# Fitting a helical minibinder to a DUF4226 domain

A helical surface rich in alanine poses a chemical problem: its small side chains offer few handholds. The site considered here, on a DUF4226 domain-containing protein from Mycolicibacterium, mixes alanines with larger nonpolar residues and scattered charges. A binder has to match that shape while accommodating the charged groups.

Target sequence: MAGQSSEPSGSIPEHEDRLVARNAKISAADRELEDIITGAYENAVNSKARLTRISEEIEQRAAAQESLPDDSPMVGRELHQFLLAKQQEIAKIVTDAAADAAARRDRLRQLSFDDSTSPQA

Starting binder sequence: DLLKEFKKLIKDYIKAFKEFFREIFGDDFDDFDDDDDDDVESTSEAIRAFVRANAEKMGNPEKAEKIVNIAELPIEIIDEALELFEELLEE

Backbone model:
Amino acid sequence: MAGQSSEPSGSIPEHEDRLVARNAKISAADRELEDIITGAYENAVNSKARLTRISEEIEQRAAAQESLPDDSPMVGRELHQFLLAKQQEIAKIVTDAAADAAARRDRLRQLSFDDSTSPQA
Amino acid sequence: DLLKEFKKLIKDYIKAFKEFFREIFGDDFDDFDDDDDDDVESTSEAIRAFVRANAEKMGNPEKAEKIVNIAELPIEIIDEALELFEELLEE
């Protein structure tokens, strides 16, 4: 008998109910923490993938640029617009990653606050 | 200067990331958080080393591995983003 609650039924229901409720609350907090950590990991992986995609686009544009006339005003303007757009995309990826980290920090802080159940002054 | 503004965005990302780990590790991380180095790469590597050293103490290998990976990915993101941004400025 490896059970945790083998007491007679007369005293077991109240203790077991409290232990089950306490374990459920602890398990829910642990699940929320794990979800926050997993989400942070997935967001970082996604941010990396977006940067990798931008790197590939830059390489493809550099290869295509070699076959274009380099003294054409239209070619130069299109290259400038491409570079500006990629710079903005990279900056947005970094900004989004920072925002996600801040949001997950706030969730962690909320989890600690909720776990205390209105911290006592 | 676009590069200067971009480096500020990277510093903001590192700061948000440090605060995320501060919530995970609490008082143990406060010692590290006093490292106010403007060198983005040095700060990122210091965070990674701290997280790796302390994640083993958590006793949950799957959670510890995720936390270690979370510390390492920002370094890769920063390295790639800086490299791409500087490459674009040269063109």
């Amino acid at each position: 008998m490896a059970g945790q609650s083998s007491e007679p039924s007369g005293s077991i229901p109240e203790h077991e109910d409290r232990l089950v409720a306490r374990n459920a609350k602890i398990s829910a907090a642990d699940r929320e923490l794990e979800d926050i950590i997993t989400g942070a990991y997935e967001n970082a992986v996604n941010s990396k993938a977006r940067l990798t995609r931008i790197s590939e686009e830059i390489e493809q544009r550099a290869a295509a640029q070699e076959s274009l006339p380099d003294d054409s005003p239209m070619v130069g303007r299109e290259l400038h617009q491409f570079l500006l757009a990629k710079q903005q995309e990279i900056a947005k990826i970094v900004t989004d990653a920072a925002a996600d980290a801040a949001a997950r920090r706030d969730r962690l802080r909320q989890l600690s606050f909720d776990d205390s159940t209105s911290p006592q002054a | 200067d676009l590069l200067k503004e971009f480096k500020k965005l990277i510093k903001d990302y590192i700061k948000a990331f440090k605060e995320f780990f501060r919530e995970i590790f609490g008082d143990d991380f406060d010692d590290f958080d006093d490292d106010d180095d403007d060198d983005v790469e040095s700060t990122s590597e210091a965070i990674r080393a701290f997280v790796r050293a302390n994640a083993e103490k958590m006793g949950n290998p799957e959670k510890a591995e995720k936390i270690v990976n979370i510390a390492e990915l920002p370094i890769e993101i920063i390295d790639e983003a800086l490299e791409l941004f500087e490459e674009l400025l040269e063109e």

The 91-residue binder presents its first and third helices to the target. Each candidate is made from the baseline, the best design so far, and compared with it. All structures, and all gains, losses and neutral effects, are computational estimates rather than measurements.

## Alanine in place of Leu84

In helix 3, binder Leu84 rests against target Ser55, Ile58 and Ile90. Alanine in its place weakens predicted binding. The model finds no reliable bound arrangement, so the new contacts are unknown. A single methyl group probably cannot span the space that leucine fills between the target's helices.

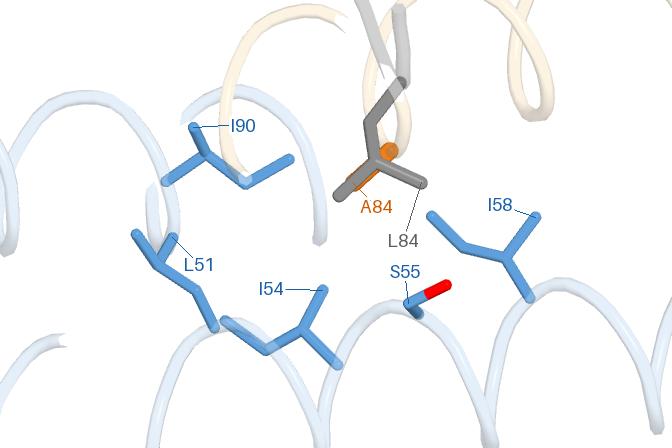
Alanine replaces binder Leu84 near target Ser55, Ile58 and Ile90, with the old side chain gray, the new one orange and target residues blue. These views use one predicted model apiece and draw its polar contacts as dashes; only those that persist from model to model count as bonds in the text.

## Aspartate in place of Tyr13

Tyr13, in the binder's first helix, covers target Ala97 and Ala98. In this model, aspartate appears to leave the binder worse at binding, and its placement becomes uncertain. Alanines offer a flat, nonpolar surface that should suit a ring but cannot repay the cost of stripping water from a carboxylate.

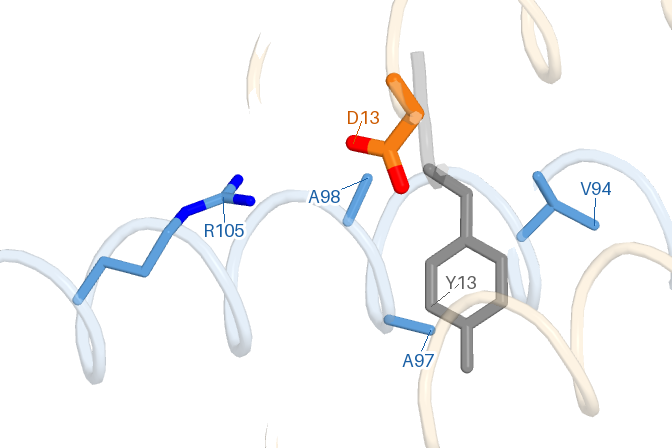
Aspartate replaces binder Tyr13 near target Val94, Ala97 and Ala98.

## Lysine in place of Ile67

Binder Ile67, in helix 3, touches target Ile37. What lysine does to predicted binding is weaken it, and no trustworthy complex emerges. The likely cost is the exchange of a compact hydrophobic contact for a flexible chain whose charged tip needs water or a partner.

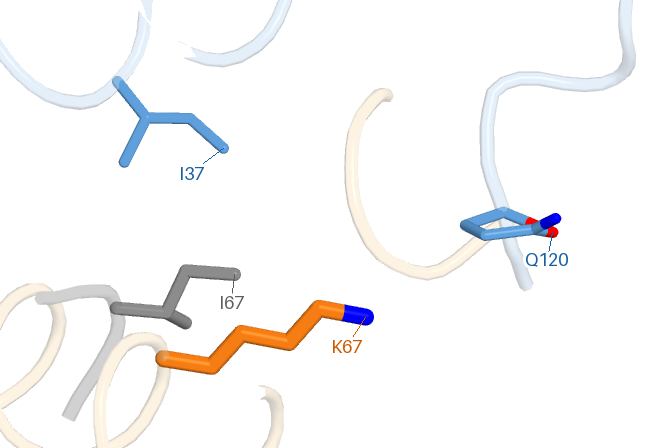
Lysine replaces binder Ile67 beside target Ile37.

## Methionine in place of Ala16, threonine in place of Leu84

Binder Ala16 sits against target Ala98, while Leu84 meets target Ser55, Ile58 and Ile90. Put simply, the pair is predicted to make the binder stick less tightly, with no dependable pose. Methionine may crowd a close approach, and threonine is shorter and more polar than leucine, but their effects cannot be separated.

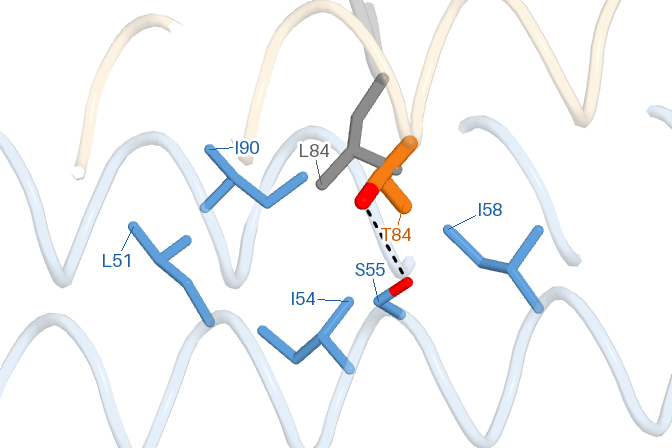
Threonine replaces binder Leu84 near target Leu51, Ile58 and Ile90.

## Arginine in place of Lys63

Binder Lys63, in helix 3, forms a salt bridge with target Asp30 and leans on Ile37. Introduce arginine and what you get is a large improvement in predicted binding. Arg63 bridges both Asp30 and Glu34 and lies against Leu33 as well as Ile37. Its broad guanidinium group can engage two carboxylates, which plausibly explains the gain.

Elsewhere, binder Phe17 reaches target Ala101, while binder Glu19 loses its salt bridge with target Arg105. This candidate becomes the baseline.

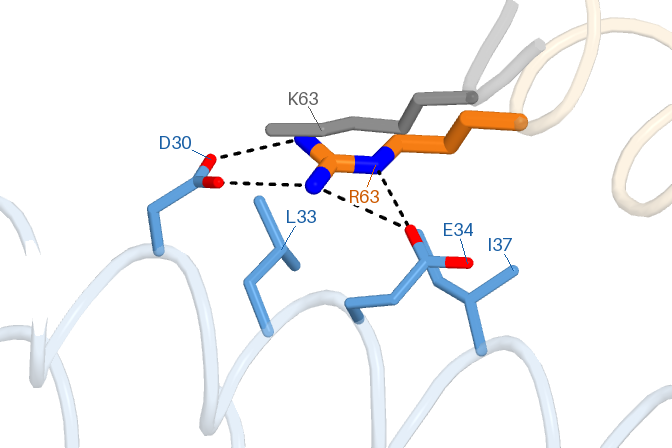
Arginine replaces binder Lys63 among target Asp30, Leu33, Glu34 and Ile37.

## Tyrosine in place of Leu84

In the new baseline, binder Leu84 lies against target Ser55. Tyrosine at this position greatly weakens predicted binding, and the binder cannot be placed with confidence. Taken with the alanine result, this suggests a space of limited size, which a methyl underfills and a rigid ring overfills.

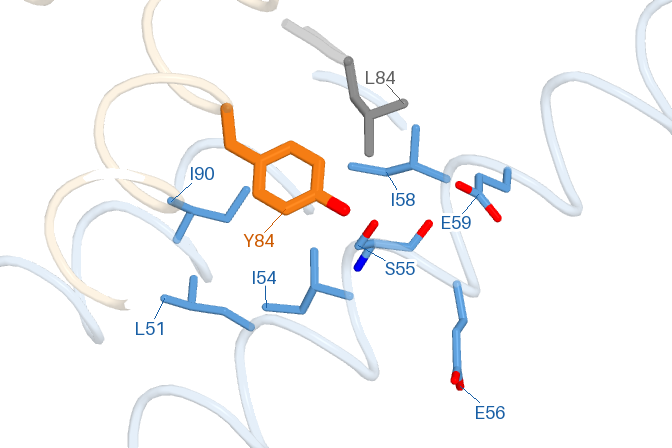
Tyrosine replaces binder Leu84 near target Ser55, Ile58 and Ile90, with the variant laid onto the earlier design's pose.

## Lysine in place of Glu23

Binder Glu23, in helix 1, contacts target Leu108 and forms a salt bridge with Arg109. In this model, lysine appears to leave the binder much worse at binding, without a settled pose. Reversing the charge puts a cation near target Arg105 and Arg109, probably turning attraction into repulsion.

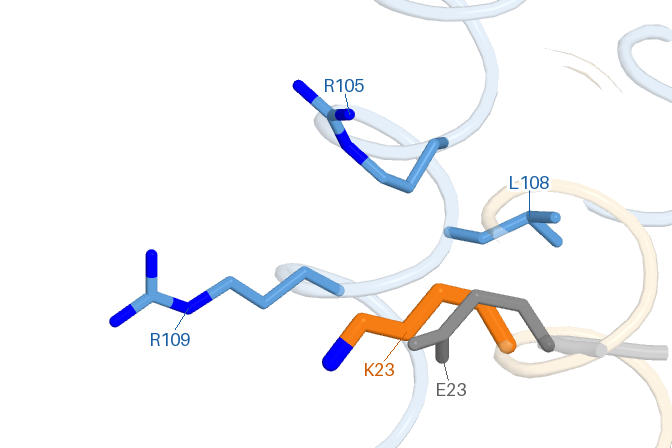
Lysine replaces binder Glu23 near target Arg105, Leu108 and Arg109.

## Lysine in place of Leu9, phenylalanine in place of Leu73

Binder Leu9 touches target Ala91, and binder Leu73 meets target Tyr41, Ala44 and Val45. What these mutations do to predicted binding is weaken it sharply.

The binder shifts: Lys9 only grazes target Thr95, and Phe73 lies over target Ala40, Tyr41 and Ala44. Binder Phe20 loses Ala40 and Arg104. The ring may compete for space around Ala40, or the lysine may loosen helix 1; either could contribute.

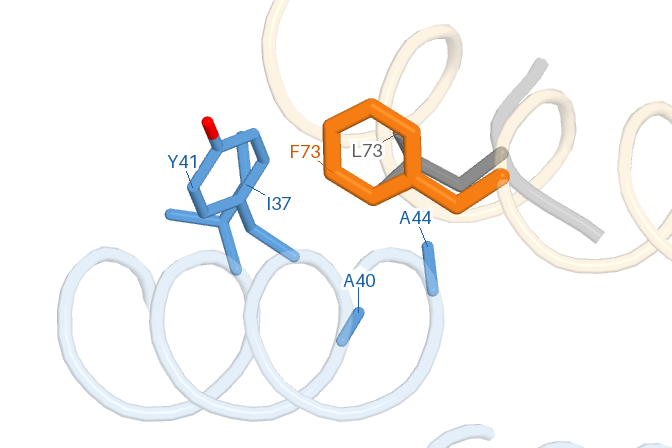
Phenylalanine replaces binder Leu73 near target Ala40, Tyr41 and Ala44, with the old binder laid onto the new pose.

## Alanine in place of Ile78

Ile78 lies in the binder's third helix and has no steady contact with the target. Put simply, alanine here is predicted to make the binder stick more tightly.

Ala78 makes no steady contact either, but binder Phe6, Ile10 and Ala81 regain contacts with target Ala91, Val94 and Leu51, respectively. The effect seems indirect: a small, helix-favoring residue may let the binder's helices settle more closely onto the site. Ala78 joins Arg63 in the baseline.

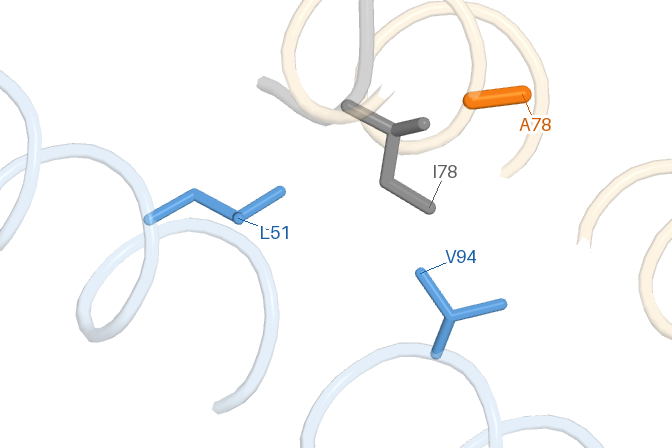
Alanine replaces binder Ile78, shown with target Leu51 and Val94.

## Glutamine in place of Ile77, tyrosine in place of Leu84

Binder Ile77 contacts target Ala44, Lys48 and Leu51, while Leu84 touches target Ser55 and Ile90. Introduce both mutations and what you get is a steep decline in predicted binding, with no credible pose. Tyr84 alone was similarly damaging on an earlier baseline, so this candidate says little about glutamine.

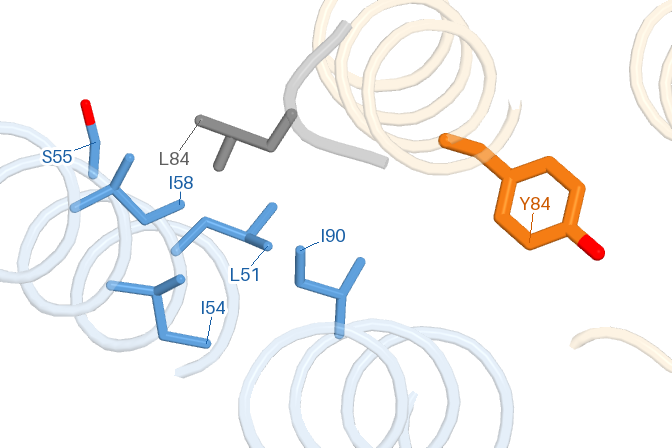
Tyrosine replaces binder Leu84 near target Leu51, Ser55 and Ile90, with the variant laid onto the earlier design's pose.

## Isoleucine in place of Leu73, lysine in place of Glu87

Binder Leu73 now rests on target Tyr41 and Ala44; Glu87, farther along helix 3, has no lasting target contact. Together, the two mutations strengthen predicted binding.

Ile73 touches only Ala44, and Lys87 makes no steady contact. Binder Ile24 gains target Ile37, while binder Ile77 loses target Ala44 and Leu51. These contacts do not explain the gain, and neither mutation can be credited alone. Both are carried into the baseline.

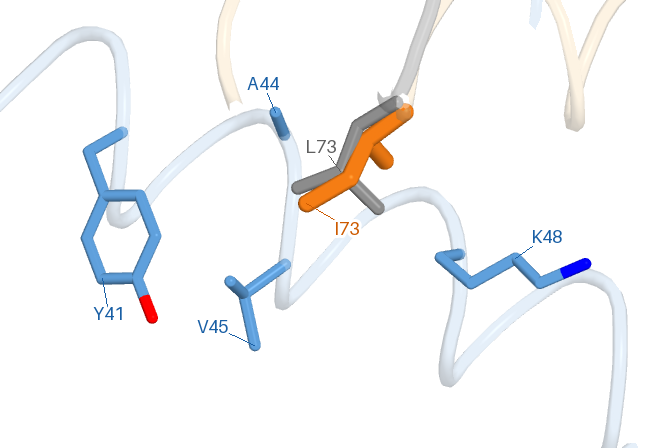
Isoleucine replaces binder Leu73 near target Tyr41, Ala44 and Val45.

## Glutamine in place of Phe20

From helix 1, binder Phe20 reaches target Ala40, Arg104 and Leu108. In this model, glutamine appears to leave the binder far worse at binding, and no convincing complex forms. The ring spans two target helices and can lie along the hydrocarbon portion of arginine. A polar amide probably cannot supply that broad nonpolar surface.

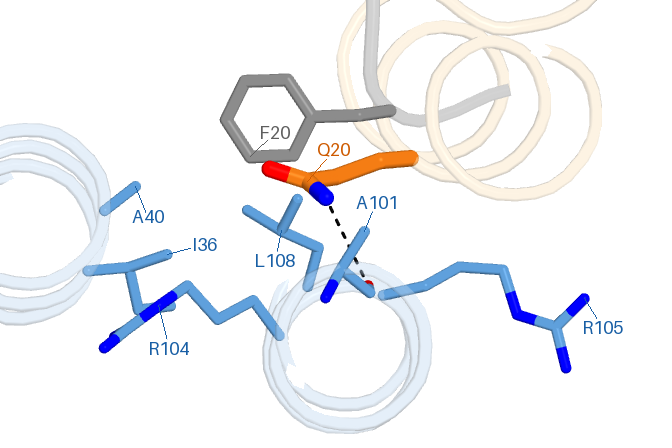
Glutamine replaces binder Phe20 among target Ala40, Arg104 and Leu108.

## Alanine in place of Ile24

One turn along, binder Ile24 touches target Ile37 and Leu108. What alanine does to predicted binding is weaken it greatly. Ala24 merely brushes Leu108 and no longer reaches Ile37, and binder Lys66 loses target Tyr41. Shortening the side chain likely opens a gap in the hydrophobic cluster beside binder Phe20.

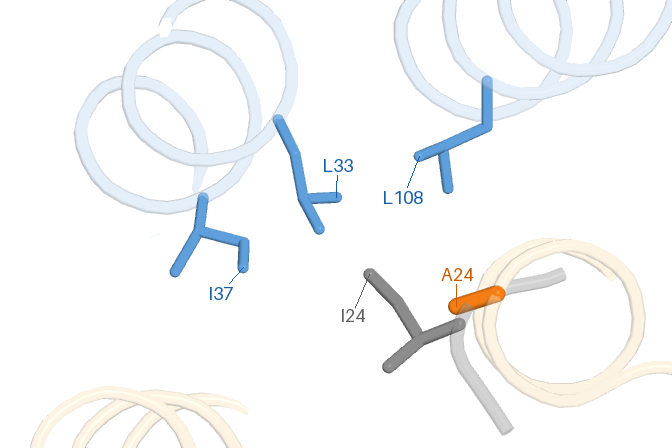
Alanine replaces binder Ile24 near target Leu33, Ile37 and Leu108.

## Leucine in place of Lys66

Binder Lys66, in helix 3, lies along target Ile37 and Tyr41, forms a salt bridge with Glu34 and hydrogen-bonds to Thr38. Put simply, leucine is predicted to make the binder stick less tightly.

Leu66 keeps the contacts with Ile37 and Tyr41 but loses both polar interactions. Lysine seems to serve twice here, through its hydrocarbon stem and its charged tip, and leucine can imitate only the stem.

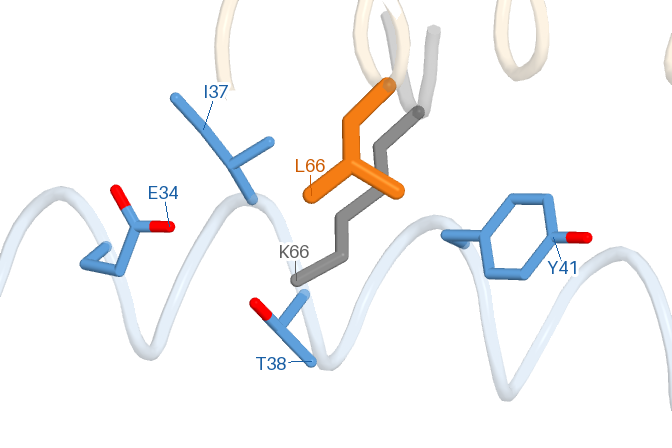
Leucine replaces binder Lys66 near target Glu34, Ile37, Thr38 and Tyr41.

## Phenylalanine in place of Tyr13, leucine in place of Lys66

Binder Tyr13 now covers target Val94, Ala97 and Ala98, and Lys66 retains its contacts with target Glu34, Ile37, Thr38 and Tyr41. Introduce this pair and what you get is a large decline in predicted binding.

Phe13 touches the same residues as tyrosine, while Leu66 again gives up the polar interactions. The decline exceeds that for Leu66 alone, suggesting that the tyrosine hydroxyl matters, at least in this combination. The contacts do not show why.

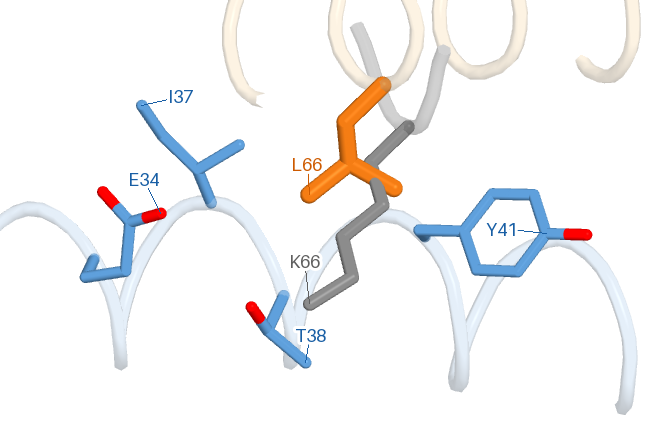
Leucine replaces binder Lys66 beside target Glu34, Thr38 and Tyr41.

## Aspartate in place of Glu19

Binder Glu19, in helix 1, makes only glancing contact with target Arg105. Aspartate in its place leaves predicted binding essentially as it is. Asp19 does form a salt bridge with Arg105, but an ion pair open to solvent may gain little over two hydrated charges. The baseline keeps glutamate.

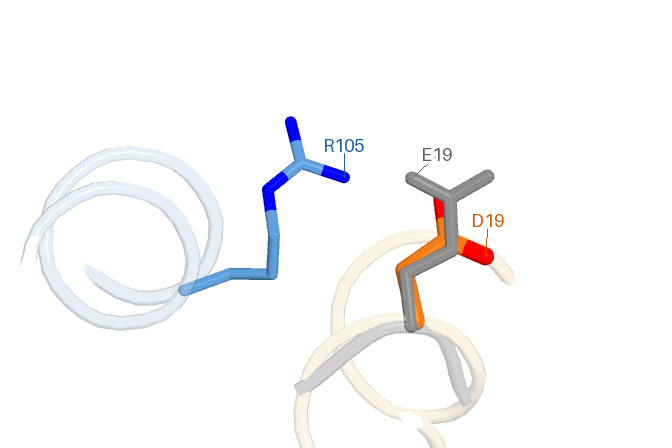
Aspartate replaces binder Glu19 beside target Arg105.

## Valine in place of Phe6

Near the start of helix 1, binder Phe6 contacts target Ile90, Ala91 and Val94. In this model, valine appears to leave the binder much worse at binding. Val6 has no steady target contact, and binder Ile10 also loses Val94. Valine is hydrophobic but evidently too short to reach the patch.

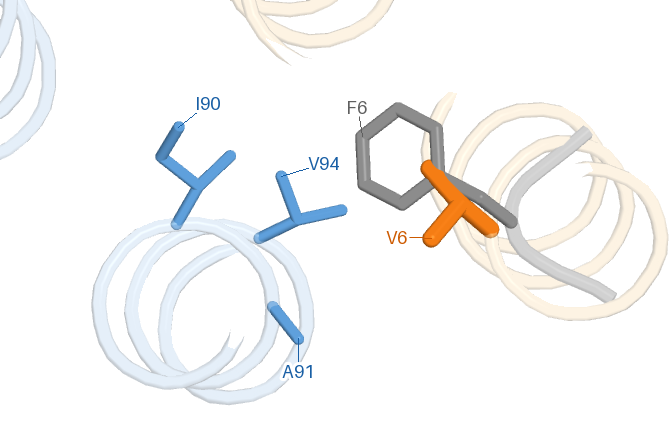
Valine replaces binder Phe6 near target Ile90, Ala91 and Val94.

## Glutamate in place of Tyr13

The ring of binder Tyr13 lies across target Val94, Ala97 and Ala98. What glutamate does to predicted binding is weaken it severely.

The binder shifts, and Glu13 forms a salt bridge with target Arg105. Binder Ile10, Ala16 and Phe17 lose target Val94, Ala98 and Ala101, respectively. As with aspartate, a carboxylate seems ill suited to this nonpolar stretch, and the new ion pair does not compensate.

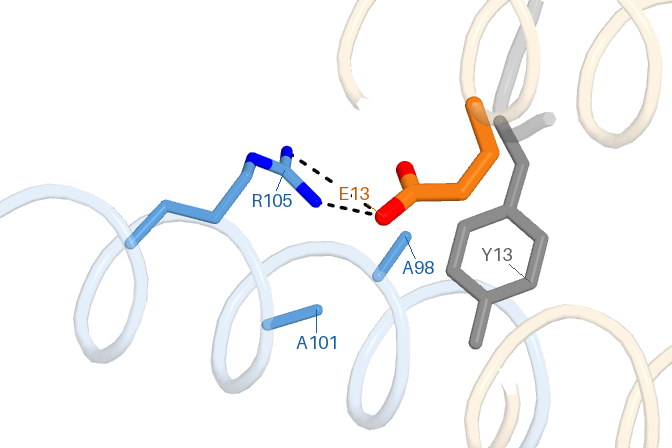
Glutamate replaces binder Tyr13 near target Ala98, Ala101 and Arg105, with the old binder laid onto the new pose.

## The resulting design

The best design carries arginine in place of Lys63, isoleucine in place of Leu73, alanine in place of Ile78 and lysine in place of Glu87. It is predicted to bind far better than the starting design, with a confidently modelled interface.

Final binder sequence: DLLKEFKKLIKDYIKAFKEFFREIFGDDFDDFDDDDDDDVESTSEAIRAFVRANAEKMGNPERAEKIVNIAEIPIEIADEALELFEKLLEE

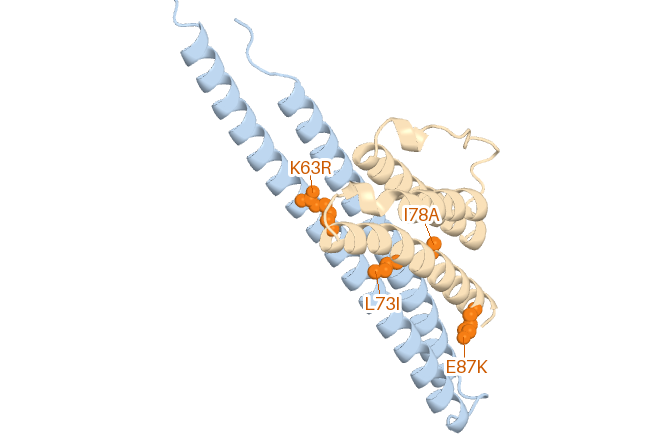
The final complex, with the target pale blue, the binder pale orange and side chains that differ from the start as orange spheres.

## What this target wants from a binder

The predictions favor a well-fitted nonpolar face. On the binder's first helix, Phe6 reaches target Ile90, Ala91 and Val94, Tyr13 covers Ala97 and Ala98, and Phe20 spans Ala40 and Leu108. All three positions appear to need their rings, with tyrosine the safer choice at 13. Branched aliphatic residues suit binder positions 24 and 67, beside target Ile37, and leucine suits position 84, near target Leu51 and Ile90.

They also favor complementary charges: binder Arg63 and Lys66 facing target Asp30 and Glu34, and binder Glu23 near target Arg105 and Arg109. Binder Glu80 pairs with target Lys48, though its contribution is untested. Away from direct contact, alanine is preferred to isoleucine at binder position 78, while Ile73 and Lys87 are supported only as a pair.

The changes to avoid, by these predictions, are shortening the hydrophobic anchors, enlarging Leu84 to tyrosine, placing charged or amide groups on the nonpolar patches, reversing the charge of Glu23 and removing that of Lys66. An added salt bridge is not enough by itself; the favored designs pair charges while keeping the main hydrophobic contacts in place.